Substitutions in a nanobody directed against a bacterial rubrerythrin domain

A glutamate projecting from a helix, with leucines on one side and polar residues on the other, marked the centre of the site on the target, a bacterial rubrerythrin diiron-binding domain-containing protein.

Target sequence: MSHQRNEPLDWNTMSIEDVLLLAIEDEEQARDYYRHAAGLTGNAHTRATLLRLSEMEQGHADQLRAELQELQMQKELETGIAD

Starting nanobody: QVQLVESGGGLVQPGGSLRLSCAASGSISGLSYMGWYRQAPGKQRELVAHISRFGRTNYADSVKGRFTISRDNAKNTVYLQMNSLKPEDTAVYYCNEGSGADYTFGEPRPSEYDSWGQGTQVTVSS

Predicted starting complex, target first:
């Protein structure tokens, strides 16, 4: 039930991949948060708005996953060339 | 393929403490949650606690304040410190690794793609 982190993030040690992974985590948590809240309201306008927000966050997560995939693919090509 | 090895289970008196460990090896997703589920005889497997790679935690209400999950990313190991143990905590505890992406309040839903340890018995004798 708690969404708190045990320790603060250490930004000094985070790679760009770590930043993308963290961003995806936060977007998907927000998506689920809005989806859950939409299931609890009896107000149709409020529910529609929450579902729209949930879909927006899903779209952000999808974009970030695609960016991560491109980054990982670029790194694999560079590693294969170096070998 | 992630392989999970649990340790630290055992027999303990009520009010006692145990620390479970789960070491992960193999290809670990960067988006993975790791944690613990438990199953008592005749009951459904239930979430105890899980933690993301970035330290986001979730606990079952029944264990909040008594159990603490932590993660050592350098060792790919997750720990569950269990204090103030009660007979109701008696169960097989399974280490789990999965996405946790379809998060709901209180209970992330495991998927068929999750990895599981073989379980470690915790017995709190009355």
């Amino acid at each position: 039930m708690s969404h708190q982190r045990n320790e603060p993030l250490d930004w000094n040690t985070m790679s760009i991949e770590d930043v993308l992974l963290l961003a995806i985590e936060d977007e998907e948590q927000a998506r689920d948060y809005y989806r859950h809240a939409a299931g609890l309201t009896g107000n149709a306008h409020t529910r529609a708005t929450l579902l729209r927000l949930s879909e927006m966050e899903q779209g952000h997560a999808d974009q970030l996953r695609a960016e991560l995939q491109e980054l990982q693919m670029q790194k694999e090509l560079e590693t294969g060339i170096a070998d | 393929q992630v392989q999970l090895v649990e340790s630290g289970g055992g027999l303990v008196q009520p009010g006692g403490s145990l620390r479970l460990s789960c070491a992960a090896s193999g290809s670990i997703s960067g988006l993975s949650y790791m944690g613990w589920y438990r199953q008592a005889p005749g009951k459904q497997r239930e979430l105890v606690a899980h933690i993301s790679r970035f330290g986001r935690t979730n606990y079952a209400d029944s264990v909040k304040g008594r159990f603490t999950i932590s993660r050592d990313n350098a060792k790919n190991t997750v720990y569950l410190q269990m204090n103030s143990l009660k007979p109701e905590d008696t169960a097989v505890y399974y280490c789990n690794e999965g996405s946790g992406a379809d998060y709901t309040f209180g209970e992330p839903r495991p998927s068929e793609y999750d990895s599981w340890g073989q379980g470690t018995q915790v017995t709190v004798s009355s």

Residues are numbered sequentially along each chain, not by an antibody scheme. All structures, and all judgements of whether binding rose, fell or held, came from computation rather than measurement.

The central glutamate was E25. In the starting model, the binder's CDR2 lay against it and the target's N-terminal loop, CDR1 met target L21, I24 and Q29, and CDR3 reached target D32 to H36. Each step altered the template, meaning the best design so far, and was compared with it. Substitutions always refer to the binder.

Step 1. In L31G/F54H/G55A/T57G, the original L31 had rested against target L21 and I24, and F54 against target L9, M14, D18, L21 and L22. G55 and T57 had made backbone hydrogen bonds with target N6 and Q4. The variant behaved as a compromised binder in the prediction, and no reliable pose emerged. Loss of hydrophobic contact at 31 and 54 was a possible cause.

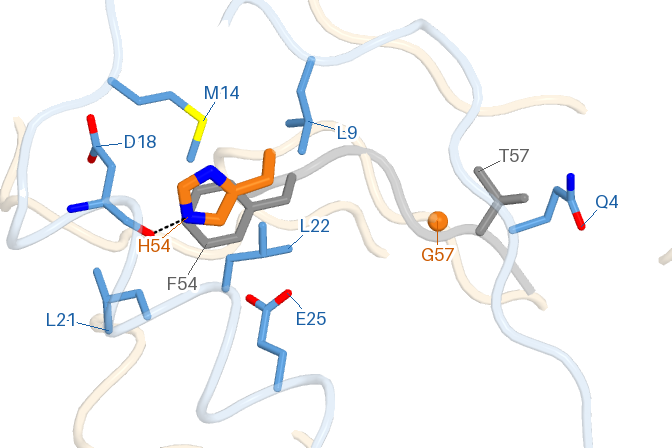
F54H and T57G near target Q4, L9, M14, L21 and L22, with old side chains gray, new ones orange and target residues blue. Dashes in these pictures mark polar contacts in a single prediction; the discussion ignores those that don't recur across predictions.

Step 2. S52R/F105Y replaced a serine hydrogen-bonded to target E25 and a phenylalanine lying against target H3, Y33 and H36. Our model suggested essentially no effect on recognition, and the template stayed. R52 formed a salt bridge with E25, while Y105 bonded to the backbone of target M1 and contacted D32, Y33 and H36. These gains were perhaps offset by lost hydrogen bonds from binder Y33 to target Q29 and binder G55 to target N6.

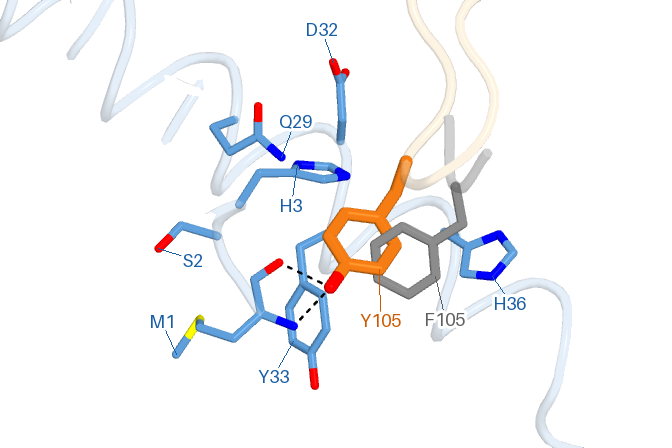
F105Y beside target M1, D32, Y33 and H36.

Step 3. S52N/T57L/Y103N changed residues hydrogen-bonded to target E25, Q4 and D32, respectively. The modelled interface was plausibly less stable, and the variant could not be placed with confidence. Leucine lacks the hydroxyl that threonine can offer the Q4 backbone, but its share of the loss was unknown.

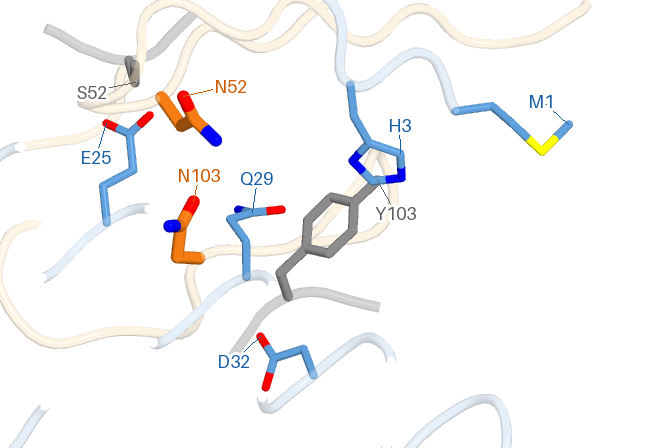
Y103N and S52N laid onto the template's pose, near target E25, Q29 and D32.

Step 4. R56L/A101S/G106R removed an arginine salt-bridged to target E25 and D26. A101 had only grazed target E28, R31 and D32, and G106 had no lasting contact. We read the prediction as a loss for binding. No dependable complex was obtained, possibly because leucine offered the two carboxylates no polar partner.

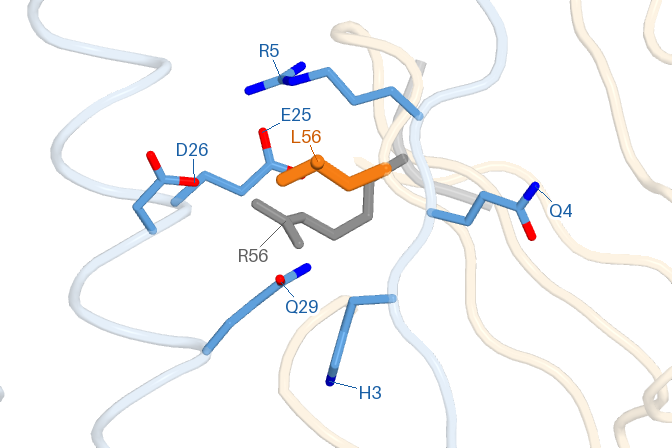
R56L among target R5, E25, D26 and Q29.

Step 5. L31F/N58Y altered the leucine beside target L21 and I24 and an asparagine bonded to the backbone of target M1. Carrying these substitutions, the binder was predicted to be impaired, and its pose was uncertain. Either ring may have been too bulky for its position.

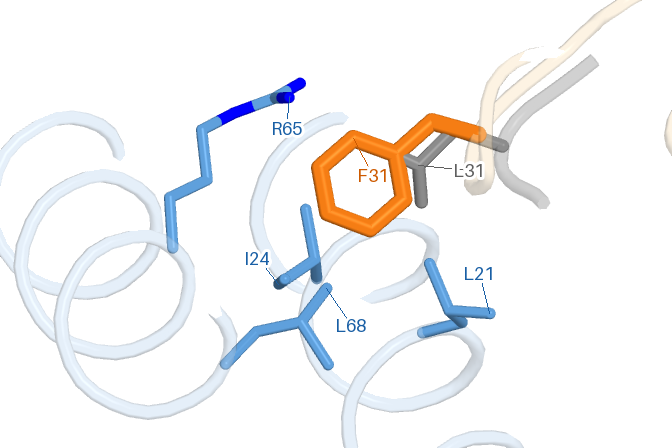
L31F near target L21, I24, R65 and L68.

Step 6. L31W/F54H/T57Y returned to the residues facing target I24, the patch around target L22, and target Q4, respectively. The computed effect was unfavorable, with no convincing pose. As in step 1, the smaller, more polar histidine may have suited the leucine and methionine patch poorly, although it was not tested alone.

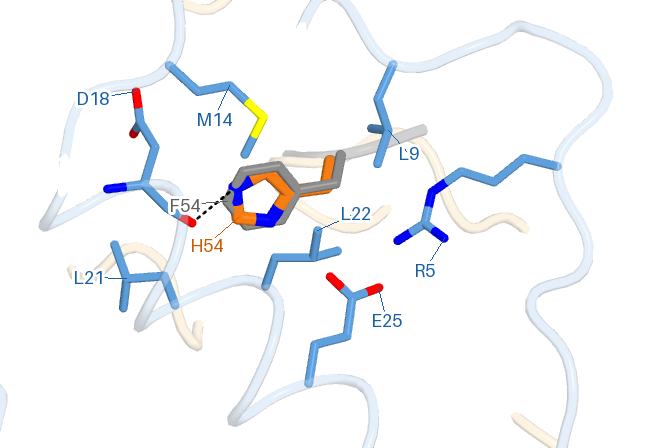
F54H facing target L9, M14, D18, L21 and L22.

Step 7. G30S/L31I/S32R/A101S changed the leucine contacting target L21 and I24, together with three residues that made little or no contact. The variant was modelled as a compromised binder without a settled pose. The contacts gave no clear explanation, although three adjacent substitutions could have reshaped CDR1.

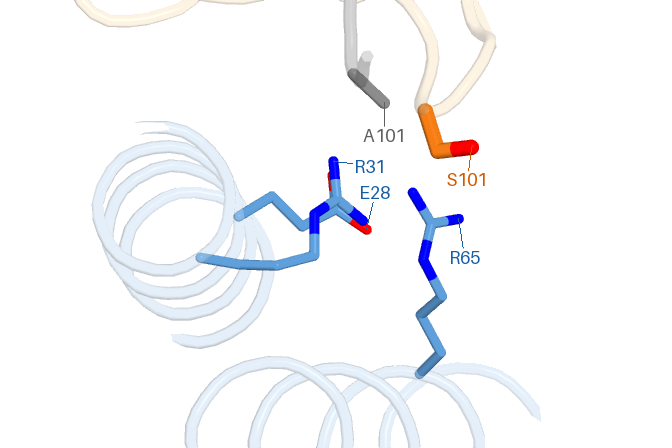
A101S laid onto the template's pose, near target E28, R31 and R65.

Step 8. In G30F/I51E/G106N, the original G30 and I51 had only brushed target L21 and N6, and G106 had no regular partner. Our model suggested that recognition was hindered, and gave no trustworthy placement. Position 51 usually faces into the nanobody fold, so a charge there may have disturbed the support for CDR2.

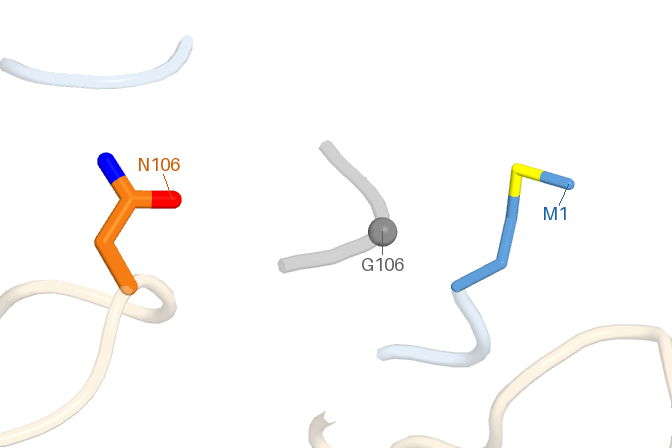
G106N laid onto the template's pose, near target M1.

Step 9. S52T/G106D replaced the serine bonded to target E25 and the same unengaged glycine. The predicted interface was plausibly less stable, and the binding geometry was unresolved. Threonine retains a hydroxyl, so the added negative charge near an acidic surface seemed the likelier cause.

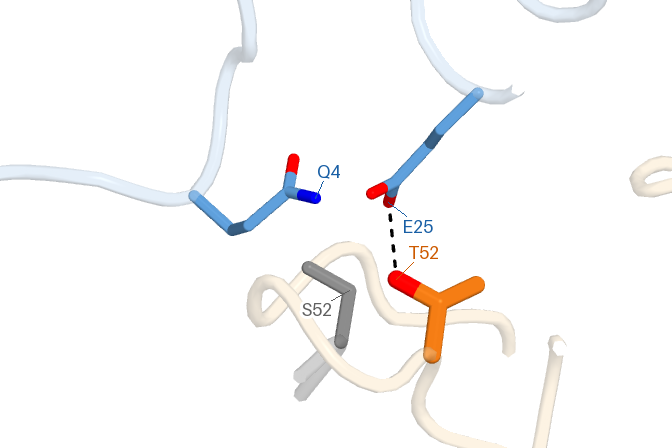
S52T beside target Q4 and E25.

Step 10. R53Y/R56Y/A101E/E107D removed the salt bridges from R53 to target D18 and from R56 to target E25 and D26. A101 had been marginal, and E107 had no steady partner. We read the prediction as neutral for binding, and the template was retained. Y56 hydrogen-bonded to target D26 and the H3 backbone while lying along Q4, R5, E25 and Q29. The backbones of binder Y53 and F54 bonded to E25, but binder T57 lost its bonds to Q4. Neutral hydrogen bonds and ring contacts could apparently stand in for the salt bridges.

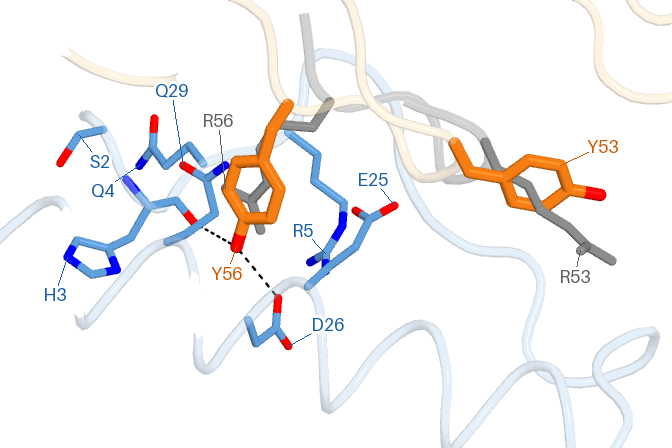
R56Y and R53Y near target H3, R5, E25, D26 and Q29.

Step 11. In Y33S/I51F/Y59L/Y103R, binder Y33 had bonded to target Q29 and the Y103 backbone to target D32, whereas I51 and Y59 had scarcely reached the target. With these substitutions, the binder was impaired in predicted binding and had no credible pose. Removing three tyrosines at once may have cost both contact and loop support.

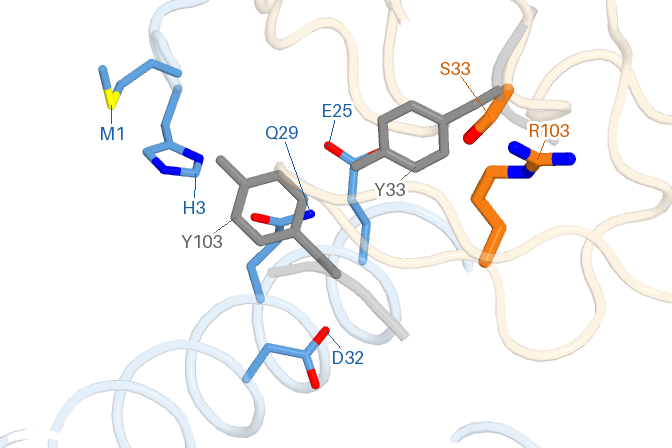
Y103R and Y33S laid onto the template's pose, near target E25, Q29 and D32.

Step 12. T104N/F105W/G106Y changed the CDR3 phenylalanine lying against target H3, Y33 and H36, along with its two unengaged neighbours. The computed effect was strongly favorable, and the variant became the template. Y106 took over the contacts with target Y33 and H36 and hydrogen-bonded to S2 and Q29. W105 lay against target H3, E25, Q29 and D32, and N104 also met D32. Binder N58 gained a bond to target H3, while binder Y33 lost its bond to Q29 and binder D102 was no longer close to the like-charged D32. Two adjacent rings probably covered this helix face better than one, although no substitution was isolated.

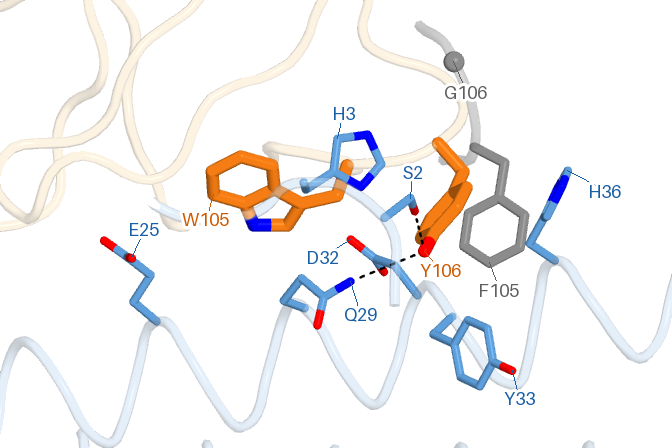
F105W and G106Y near target H3, Q29, D32, Y33 and H36, with the old binder laid onto the new pose.

Step 13. R56S/Y106T shortened the arginine paired with target E25 and D26 and the tyrosine covering target H3, D32, Y33 and H36. The variant behaved as a severely compromised binder in the model, with no reliable pose. Both replacements kept a polar group but probably lacked the reach to use it.

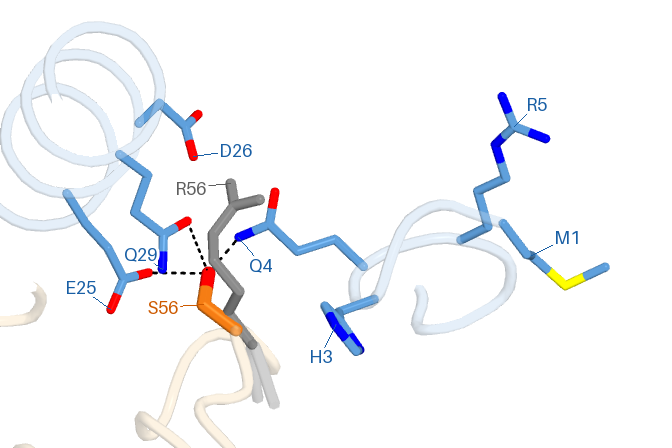
R56S among target H3, R5, E25 and D26.

Step 14. G30Y/T57Q/Y103D/Y106N altered a glycine at the edge of target L21, the threonine bonded to target Q4, a tyrosine whose backbone now bonded to target R31, and the ring against target Y33 and H36. Our model suggested that recognition was greatly hindered, and the placement was uncertain. Loss of the ring at 106 was one plausible contributor.

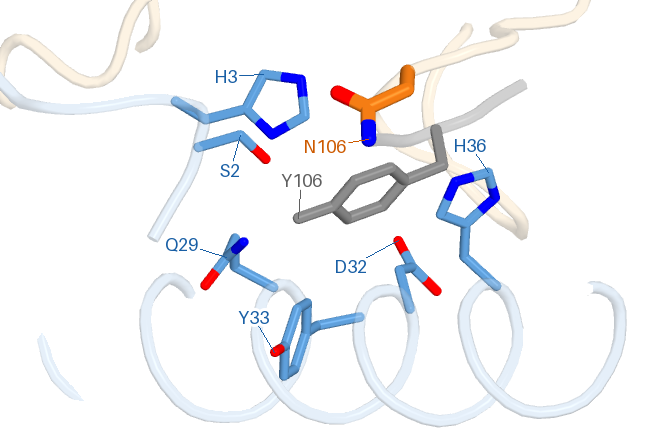
Y106N laid onto the template's pose, near target Q29, D32, Y33 and H36.

Step 15. R56L/A101F/Y106G replaced the partner of target E25 and D26, an alanine just reaching target R65, and the tyrosine against target Y33 and H36. The modelled interface was plausibly far less stable, and no firm pose was found. Glycine at 106 had supported a pose in the starting design, so leaving the acids unpartnered at 56 may also have mattered.

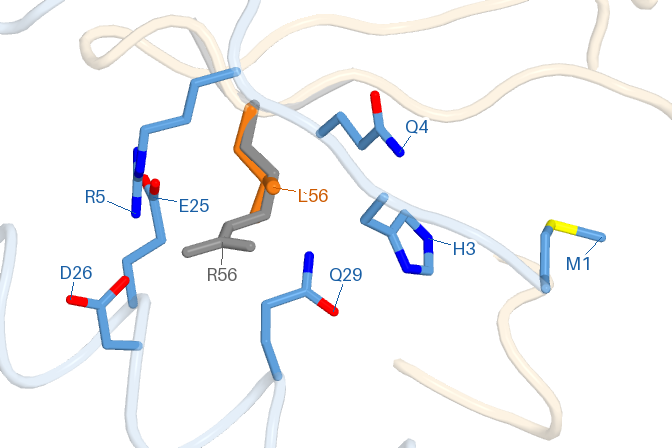
R56L near target Q4, R5, E25 and D26.

Step 16. R56Y/A101R/E107D/Y113D again changed the arginine bridging target E25 and D26 and the alanine near target R65, plus two residues without lasting contacts. We read the prediction as a gain for binding, and the variant became the template. Y56 hydrogen-bonded to D26 and no longer set a positive charge beside target R5. R101 formed a salt bridge with target D62, contacted Q58 and bonded through its backbone to R31. Binder L31 reached target R65, although binder T57 and N58 lost their bonds to Q4 and H3. Because R56Y and E107D had also appeared in the neutral step 10, the reach of R101 was an attractive but unproven explanation.

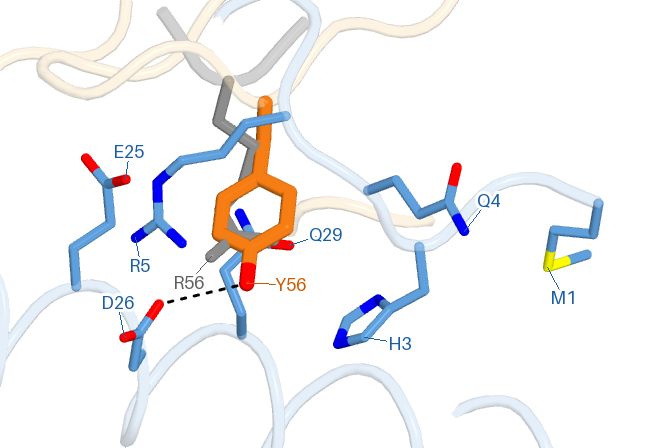
R56Y among target H3, Q4, R5, E25, D26 and Q29.

Step 17. S52N/Y56F/Y103V changed residues hydrogen-bonded to target E25, D26 and R31, respectively. Carrying these substitutions, the binder was predicted to be greatly impaired, without a dependable pose. Phenylalanine lacks the hydroxyl that served D26, which fitted the earlier results with leucine. However, S52N and a replacement of Y103 had also featured in the decline at step 3.

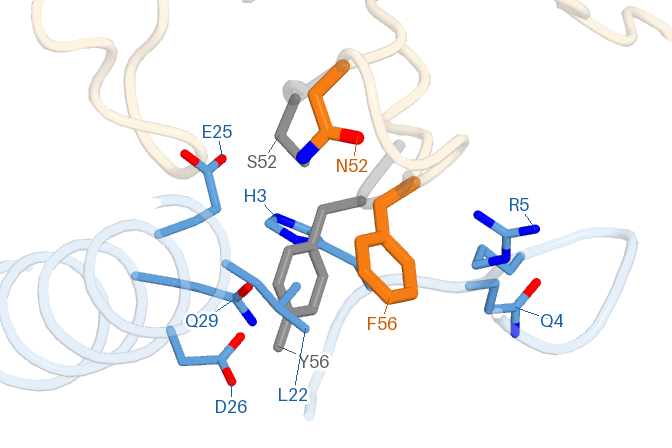
Y56F and S52N near target R5, E25, D26 and Q29.

Step 18. G98A/G100S replaced two CDR3 glycines, the first without steady contact and the second only skimming target R65. The computed effect was favorable, and the variant became the template. S100 hydrogen-bonded to target E28 and R65 and, through its backbone, to R31, whereas A98 stayed clear of the target. A small hydroxyl probably suited this space between opposite charges, and losing two glycines may also have stiffened the loop.

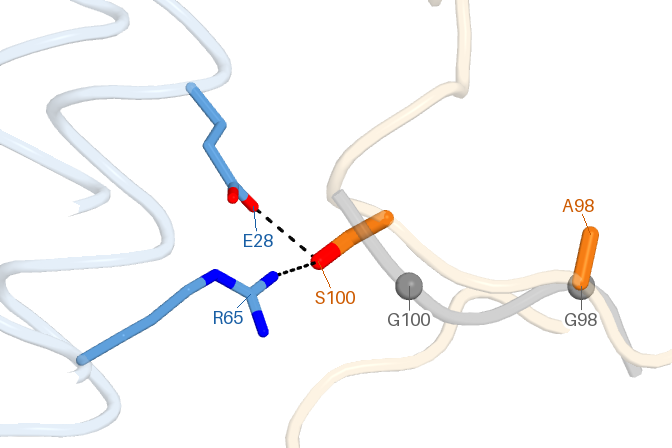
G100S and G98A, with target E28 and R65.

Step 19. S52T/Y56R/S100G/R101K changed the partners of target E25, D26, E28 and D62, respectively. The variant behaved as an equivalent binder in the prediction, and the template was kept. T52 preserved the bond to E25, and R56 restored salt bridges with E25 and D26. G100 and K101 kept only their backbone bonds to target R31, and binder L31 lost contact with target L21 and I24. Either the gains at 56 compensated, or the side-chain bonds at 100 and 101 mattered less than they had appeared to.

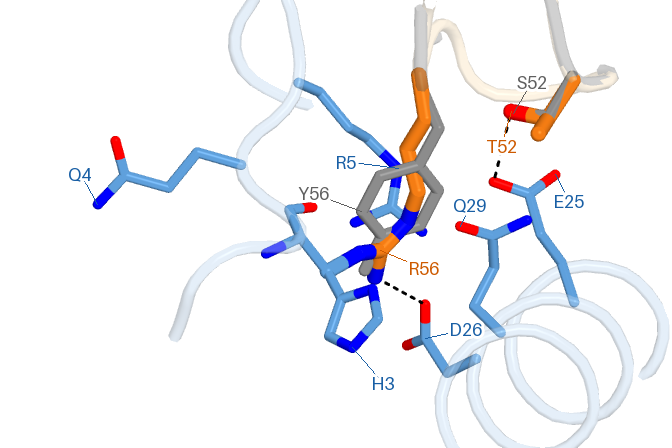
Y56R and S52T near target R5, E25, D26 and Q29.

The best design was that of step 18, carrying R56Y/G98A/G100S/A101R/T104N/F105W/G106Y/E107D/Y113D. It was predicted to bind far better than the starting nanobody, with a confidently modelled interface.

Final nanobody: QVQLVESGGGLVQPGGSLRLSCAASGSISGLSYMGWYRQAPGKQRELVAHISRFGYTNYADSVKGRFTISRDNAKNTVYLQMNSLKPEDTAVYYCNEASSRDYNWYDPRPSEDDSWGQGTQVTVSS

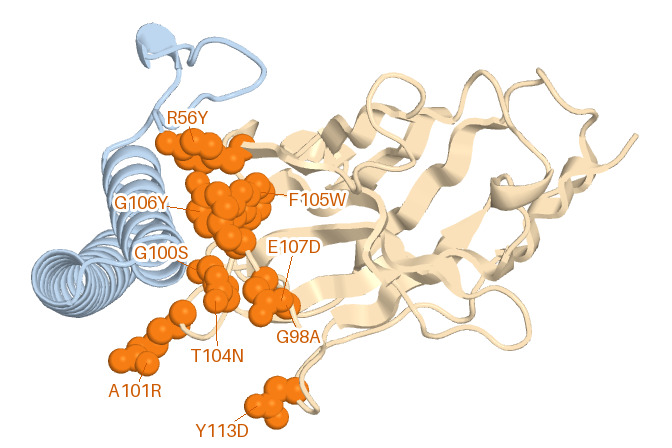
The whole final complex, with the target pale blue, the binder pale orange and side chains that differ from the start as orange spheres.

For this target, the predictions favored an interface shared between CDR2 and CDR3. In CDR2, they favored phenylalanine at 54 against target L9, M14, L21 and L22, and a hydrogen-bond donor at 52 for target E25, where serine, threonine and arginine were all accommodated. Position 56 appeared to need a long side chain with a polar tip, tyrosine or arginine, to reach target D26. In CDR3, the largest predicted gain came with tryptophan at 105 and tyrosine at 106, covering target Q29, D32, Y33 and H36. Serine at 100 and arginine at 101 extended the interface to target E28, R65 and D62, although neither proved indispensable.

The predictions disfavored variants with short or nonpolar residues at 56, histidine at 54, asparagine at 52, or a smaller residue in place of Y106, as well as every variant replacing binder L31 or Y103. Because substitutions were always made in groups, these preferences remained inferences from combinations.